The target is ureidoglycolate hydrolase: MSDATRELEALDIDKENFAPFGQVISPTGDGKHFDETDAQLVLDKGIPRFYIMRLERRGMAFGRIVHHAKVTQCLGSTQGQPWYMAVAKSDVETPSEENMQAFRIPPGVYIKLHCGTWHAGPLFDTPDQLDFANLELSDTNEVDFNCFDFEEEYSIKA

The starting minibinder is: SLFEYYQELLNELKDRMKEILRGVLSKEQRKEIMRRYQEFQKKMHEEVSEFYEENGGGKNATEEELEEFIEELREKMKEFVEEVREEVQ

This is the structural model for those sequences.
């Protein structure tokens, strides 16, 4: 009844289903003109920081979700494995099963999160370690780490 | 680093709050405890942000100053947890 881990089914990410939470960054031709289909970035509230974030495998469960109000964080991995994220819209005050959506993101696909989008992840069940390109601000972790802890964990069902 | 110490403190708080929440509590008590927990986390975040900014983006704090700040924050966390524990006894 109430002791089971709560599950979120992952959707395969696409530009339409991710739109409330962010934008999907896919390859384009070198000559493509900049327009609204490109990720629309907010980077002017600090010093941009782009680095490779190495994460150890923690599995598909999470008990904490975070958001960043000052930046459109971008994330992606090219290491041949899909990865997962649970998200909620920026206007949600209390993340819950009713307002969260989980996504499966294939390798080579990058995402941009809208400012304030709640997110838990990157999560993955294999391999033991993955590297993620991560674009944020130099102080995101210190001044813009807005978290919410759930009473019970959620697990993303692949 | 400041963020690593802060993450450890957040995890300690989570563990202590889970102990309280394992008790026999009404739905209303659980909701109020979780509301206060989130409120306290926001206060901790504000303090960490303020410390970071006051110390030149963390570059001007000595290890001793960082450890002292974290210990002060841990004491506030312990006081909060005890306050909640006493209210549900």
């Amino acid at each position: 009844m109430s002791d089971a881990t709560r599950e979120l089914e992952a959707l395969d990410i696409d530009k339409e289903n991710f739109a409330p939470f962010g934008q999907v960054i896919s390859p384009t031709g070198d000559g493509k003109h900049f327009d609204e289909t490109d990720a629309q970035l907010v980077l002017d509230k600090g010093i941009p920081r782009f680095y490779i974030m190495r994460l150890e495998r923690r599995g598909m469960a999470f008990g904490r979700i975070v958001h960043h109000a000052k930046v459109t964080q971008c994330l992606g991995s090219t290491q041949g494995q899909p990865w997962y994220m649970a998200v909620a819209k920026s206007d949600v005050e209390t993340p819950s099963e009713e307002n969260m959506q989980a996504f499966r993101i294939p390798p080579g696909v990058y995402i941009k999160l809208h400012c304030g989008t709640w997110h838990a992840g990157p999560l993955f069940d294999t391999p033991d370690q993955l590297d993620f390109a991560n674009l944020e601000l130099s102080d995101t972790n210190e001044v813009d780490f807005n978290c919410f802890d759930f009473e019970e964990e959620y697990s993303i069902k692949a | 680093s400041l963020f690593e110490y802060y993450q450890e403190l957040l995890n300690e708080l989570k563990d202590r709050m889970k102990e309280i929440l394992r008790g026999v509590l009404s739905k209303e008590q659980r909701k109020e405890i979780m509301r206060r927990y989130q409120e306290f986390q926001k206060k901790m975040h504000e303090e960490v942000s303020e410390f970071y900014e006051e110390n030149g983006g963390g570059k001007n704090a000595t290890e001793e100053e960082l450890e002292e700040f974290i210990e002060e924050l841990r004491e506030k966390m312990k006081e909060f947890v005890e306050e909640v524990r006493e209210e549900v006894q």

All structures and binding effects here are computed predictions, not measurements.

Problem: Binder M34 rests against target E151, and binder Q41 hydrogen-bonds to target D149. What do M34Y and Q41E do to the starting design?

Solution: The pair is strongly disfavored by the calculation, so the starting design remains the current lead. Y34 adds a hydrogen bond to the E151 backbone, but E41 puts a negative charge beside D149. Repulsion is a likely cause.

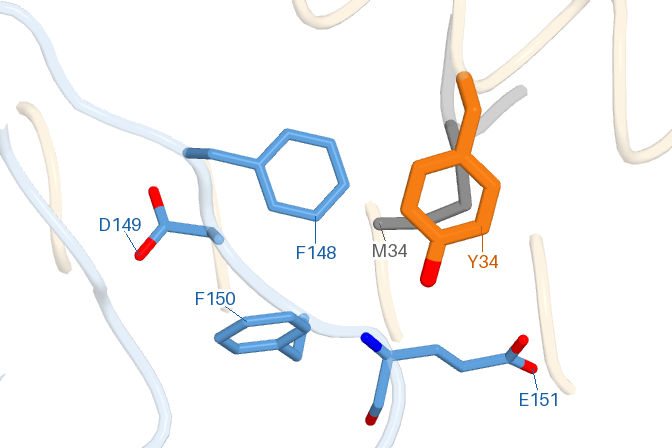
M34Y near target F148 to E151, with the old side chain gray, the new one orange and target residues blue. Each close-up shows one of several predicted models, with close polar atoms joined by dashes; the description keeps to bonds found in a majority of the models.

Problem: Binder F3 lies against target N141 and F145, while binder Y52 covers target D139, E142 and V143. How do F3S and Y52R fare?

Solution: This is a much poorer predicted binder. S3 touches E142 instead of its former partners, and R52 forms a salt bridge with E142 but leaves D139. The charge pair apparently cannot replace the aromatic packing.

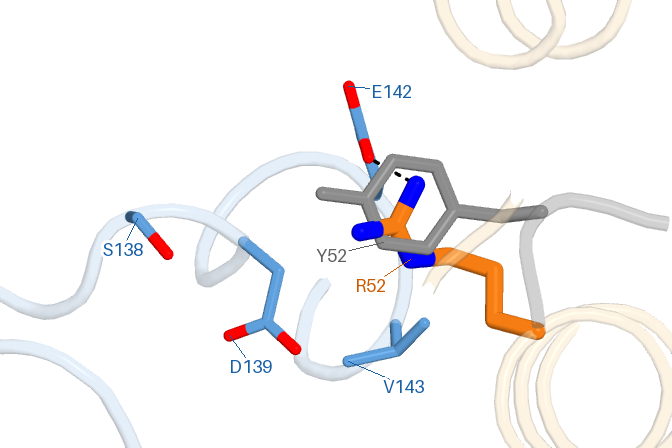
Y52R beside target D139, E142 and V143.

Problem: Binder Q38 leans on target F148. What if Q38F accompanies F3R, which replaces the ring beside target N141 and F145?

Solution: The variant underperforms in silico. F38 reaches target W118 as well as F148, but R3 loses F145, and binder L10 leaves target F145 and C147. These losses may outweigh the added aromatic contact.

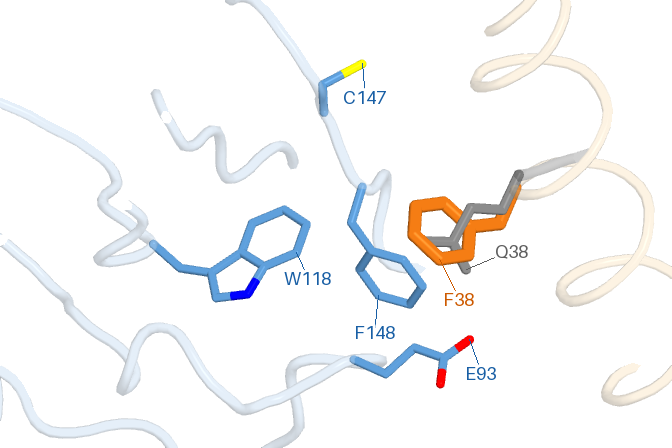
Q38F among target E93, W118, C147 and F148.

Problem: Binder R30 forms a salt bridge with target E151, and binder F3 meets target N141 and F145. What follows from F3V with R30Y?

Solution: The combination is predicted to be very harmful. The binder cannot be placed reliably on the target, so there are no contacts to explain the result.

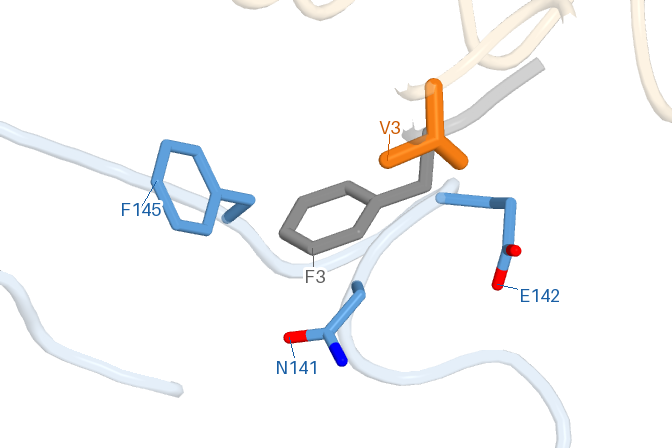
F3V with target N141, E142 and F145.

Problem: Binder K14 hydrogen-bonds to the backbone of target G63. What happens when K14R joins F3Y, at the site touching target N141 and F145?

Solution: The substitutions are predicted to be harmless, but bring no clear gain and are not kept. Y3 retains both neighbors, suggesting that either ring suits this site. R14 sits near the like charge of target R64, with no evident net cost.

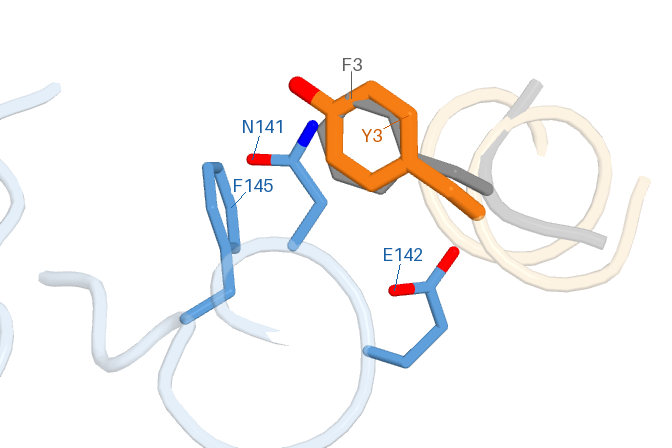
F3Y beside target N141, E142 and F145.

Problem: Binder L21, in the first helix, and M34, in the second, both touch target E151. Do L21Y and M34L change anything?

Solution: The calculation has no real preference, and the current lead stays. Y21 still meets E151, L34 only grazes the target, and binder Q38 gains a hydrogen bond to target T94. These changes may be minor or may offset each other.

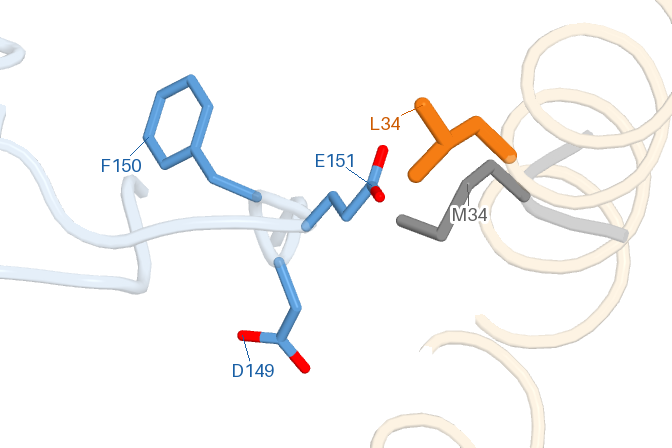
M34L near target D149, F150 and E151.

Problem: Binder L10 sits against target F145 and C147, and binder E53 against target V143. How does a trial of L10I with E53H turn out?

Solution: It performs about equally in silico and is not adopted. I10 shifts to target R64, adding a hydrogen bond from its own backbone, while H53 makes no lasting contact. The original contacts appear replaceable.

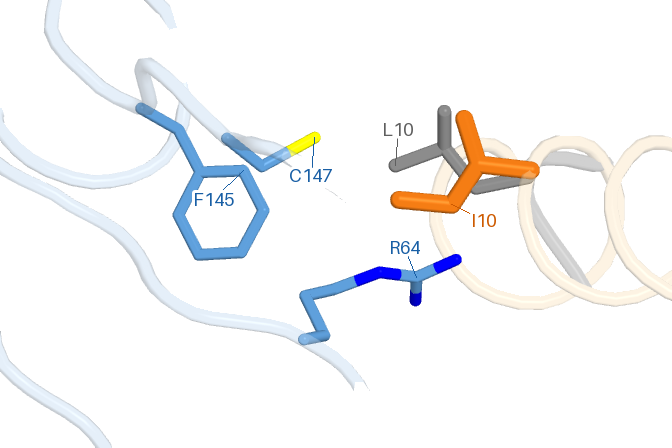
L10I among target R64, F145 and C147.

Problem: Binder R30 pairs with target E151, and binder Y52 spans target D139, E142 and V143. What do R30E and Y52S bring?

Solution: They yield a far poorer predicted binder. E30 faces E151 with a like charge, and S52 trades the ring's packing for a hydrogen bond to E142. Repulsion and lost surface probably both contribute.

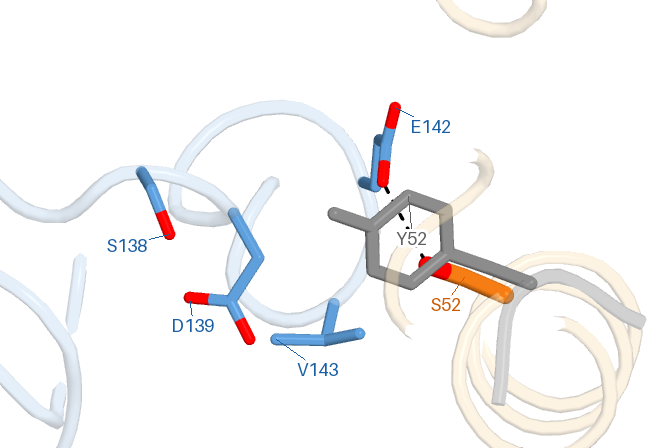
Y52S beside target D139, E142 and V143.

Problem: Binder Q7 only brushes target R64 and F145. What comes of Q7W together with R30Y, at the salt bridge to target E151?

Solution: The calculation heavily disfavors this pair. W7 settles against R64 and F145, and Y30 hydrogen-bonds to E151, which binder M34 no longer touches. A neutral hydrogen bond seems a poor replacement for the salt bridge, though W7 could share the blame.

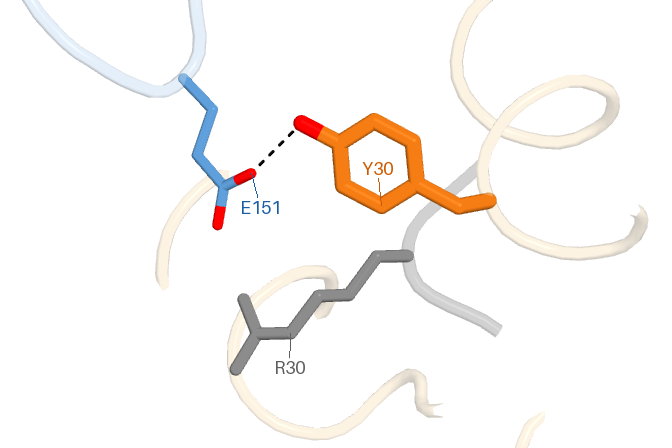
R30Y beside target E151.

Problem: Binder L10 contacts target F145 and C147, and binder Q38 contacts target F148. What is the effect of L10E with Q38R?

Solution: The design underperforms badly in silico. No dependable bound arrangement emerges, so any explanation is tentative, but placing charges against these nonpolar residues could be costly.

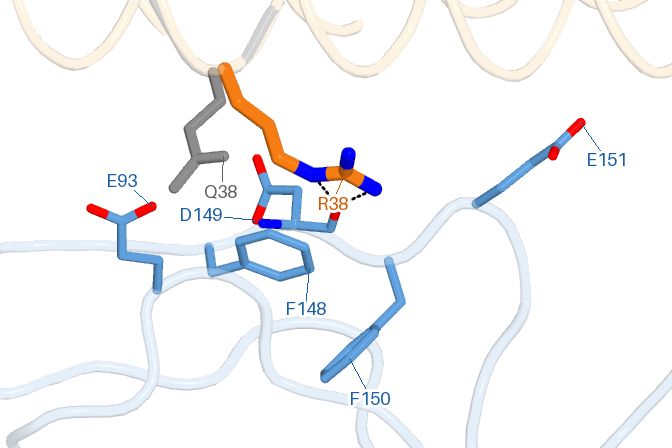
Q38R with target E93 and F148 to E151.

Problem: Binder Q41 hydrogen-bonds to target D149, and binder Y52 lies across target D139, E142 and V143. How do Q41E and Y52H compare with the current lead?

Solution: Together they are predicted to be harmful. E41 again brings its charge close to D149, and the smaller H52 misses D139. Either could explain the decline, which comes despite a new salt bridge from binder K14 to D149.

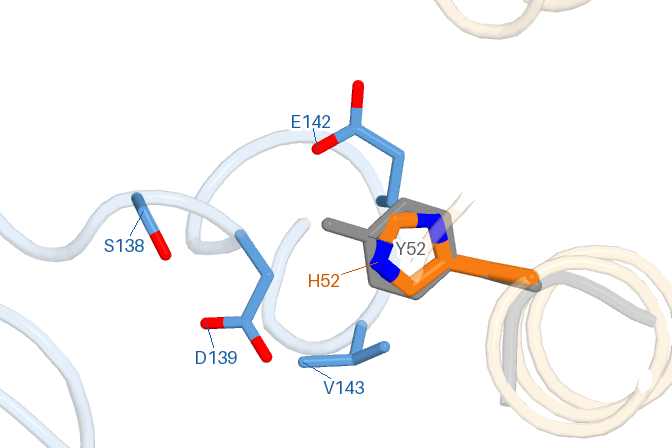
Y52H beside target D139, E142 and V143.

Problem: Binder Q38 touches target F148. Binder H45 lies along target V143 to F145, hydrogen-bonding to the backbones of V143 and F145. What do Q38N and H45Q do?

Solution: The pair is favored by the calculation, and this design becomes the current lead. N38 keeps F148 and hydrogen-bonds to the backbone of target D149. Q45 keeps F145 and bonds to the backbone of target E142.

Elsewhere, binder M34 gains target F150, binder L10 moves from target F145 and C147 to R64, and binder N11 loses its bond to R64. The new amides may fit the exposed target backbone better, although neither can be credited alone.

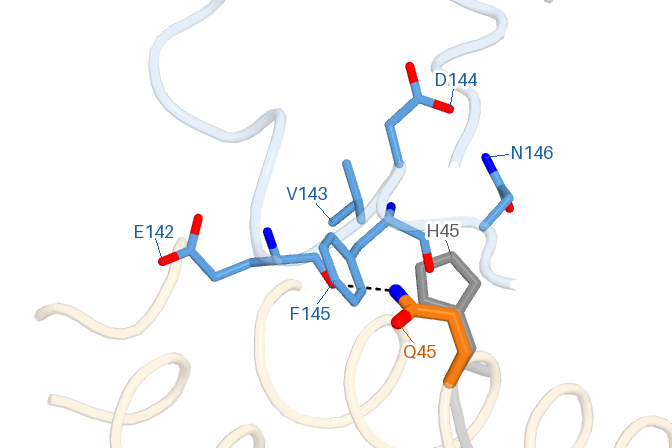
H45Q along target E142 to N146.

Problem: In the new lead, binder N38 contacts target F148 and the D149 backbone, while binder R30 still pairs with target E151. What about R30Y with N38H?

Solution: A much poorer predicted binder results. Y30 hydrogen-bonds to E151, H38 touches F148 and D149 without the backbone bond, and binder M34 leaves target F150 and E151. Losing the salt bridge and backbone bond plausibly outweighs contacts regained by the binder's first helix.

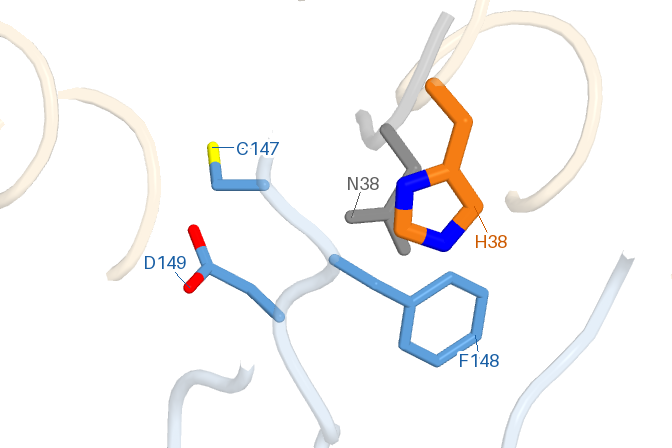
N38H beside target C147, F148 and D149.

Problem: Binder Q41 now only skims target R64, C147 and D149, and binder S49 rests on target V143. How do Q41L and S49A fare?

Solution: This variant outperforms the current lead in silico and replaces it. L41 fits against C147 and D149, and A49 keeps V143. Nonpolar side chains probably suit these spots better than polar groups lacking hydrogen-bond partners on the target, but the trial does not separate the two substitutions.

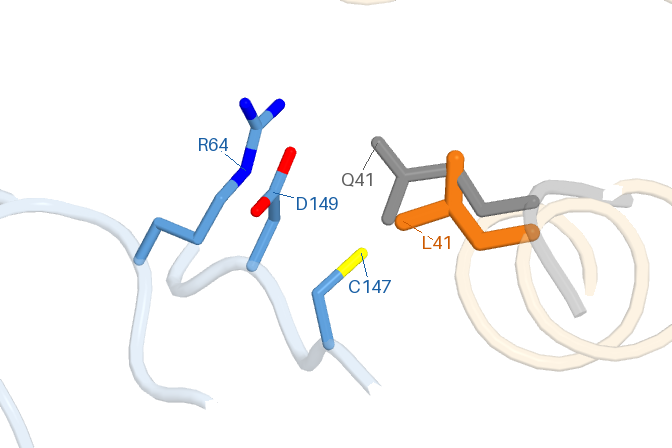
Q41L among target R64, C147 and D149.

Problem: Binder E8 and R22, both in the first helix, have no persistent contact with the target. Do E8D and R22K matter?

Solution: They are predicted to be harmless, with no clear benefit, and are not carried forward. Neither new residue engages the target and both preserve charge, which likely explains the similar result.

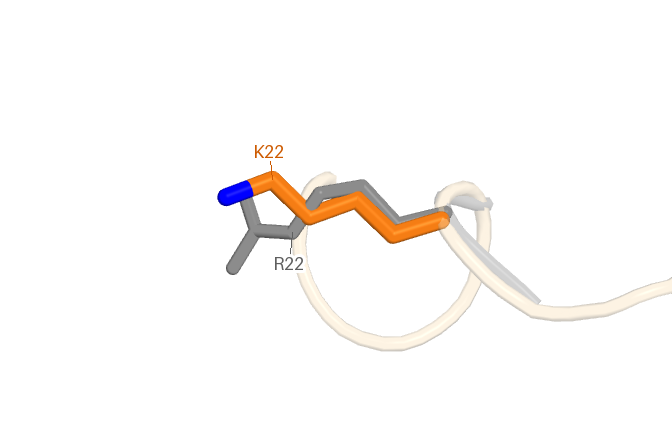
R22K, with no target residue near enough to be drawn.

Problem: Binder R30 retains its salt bridge to target E151, and binder Y52 its contacts with target D139, E142 and V143. What do R30Y and Y52M produce?

Solution: The calculation strongly disfavors them. Y30 still touches E151 but hydrogen-bonds to the backbones of target M1 and S2, while binder M52 loses D139. New contacts at the target's N-terminus apparently cannot make up for the missing salt bridge and ring.

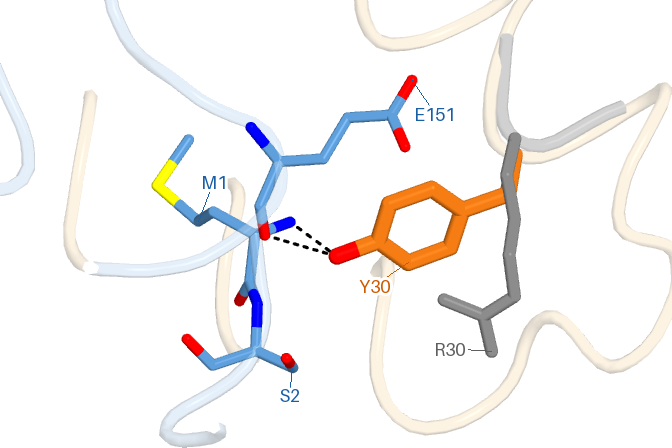
R30Y with target M1, S2 and E151.

The best design overall carries Q38N, Q41L, H45Q and S49A, and is a far better predicted binder than the start, with a confidently modelled interface. Its sequence is: SLFEYYQELLNELKDRMKEILRGVLSKEQRKEIMRRYNEFLKKMQEEVAEFYEENGGGKNATEEELEEFIEELREKMKEFVEEVREEVQ

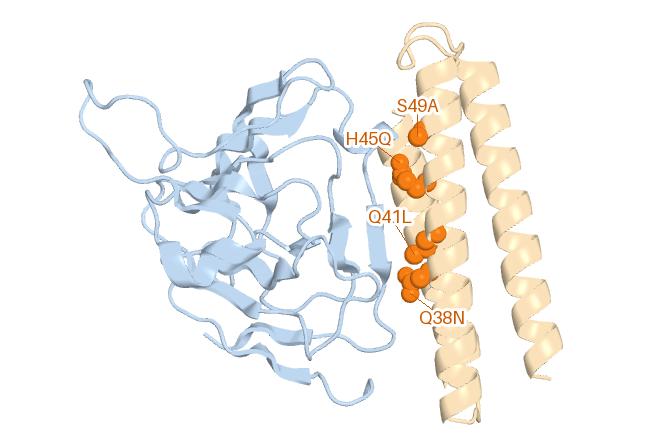
The final complex, with the target pale blue, the binder pale orange and side chains that differ from the start as orange spheres.

The predictions favor a binder whose second helix follows the target from D139 to E151. On that helix they favor arginine at position 30 for a salt bridge with target E151, and tyrosine at 52 to cover target D139, E142 and V143. Amides at binder positions 38 and 45 bond to the target backbone, while leucine at 41 and alanine at 49 offer nonpolar surfaces to target C147 and V143. An aromatic ring at binder position 3 suits target F145. Binder Y37 hydrogen-bonds to target D149, though no trial tests it.

The calculations argue against acidic side chains facing target D149 or E151, against replacing binder R30 or Y52, and against removing the ring at binder position 3. Because every substitution is tested with a partner, these preferences for individual positions remain inferences.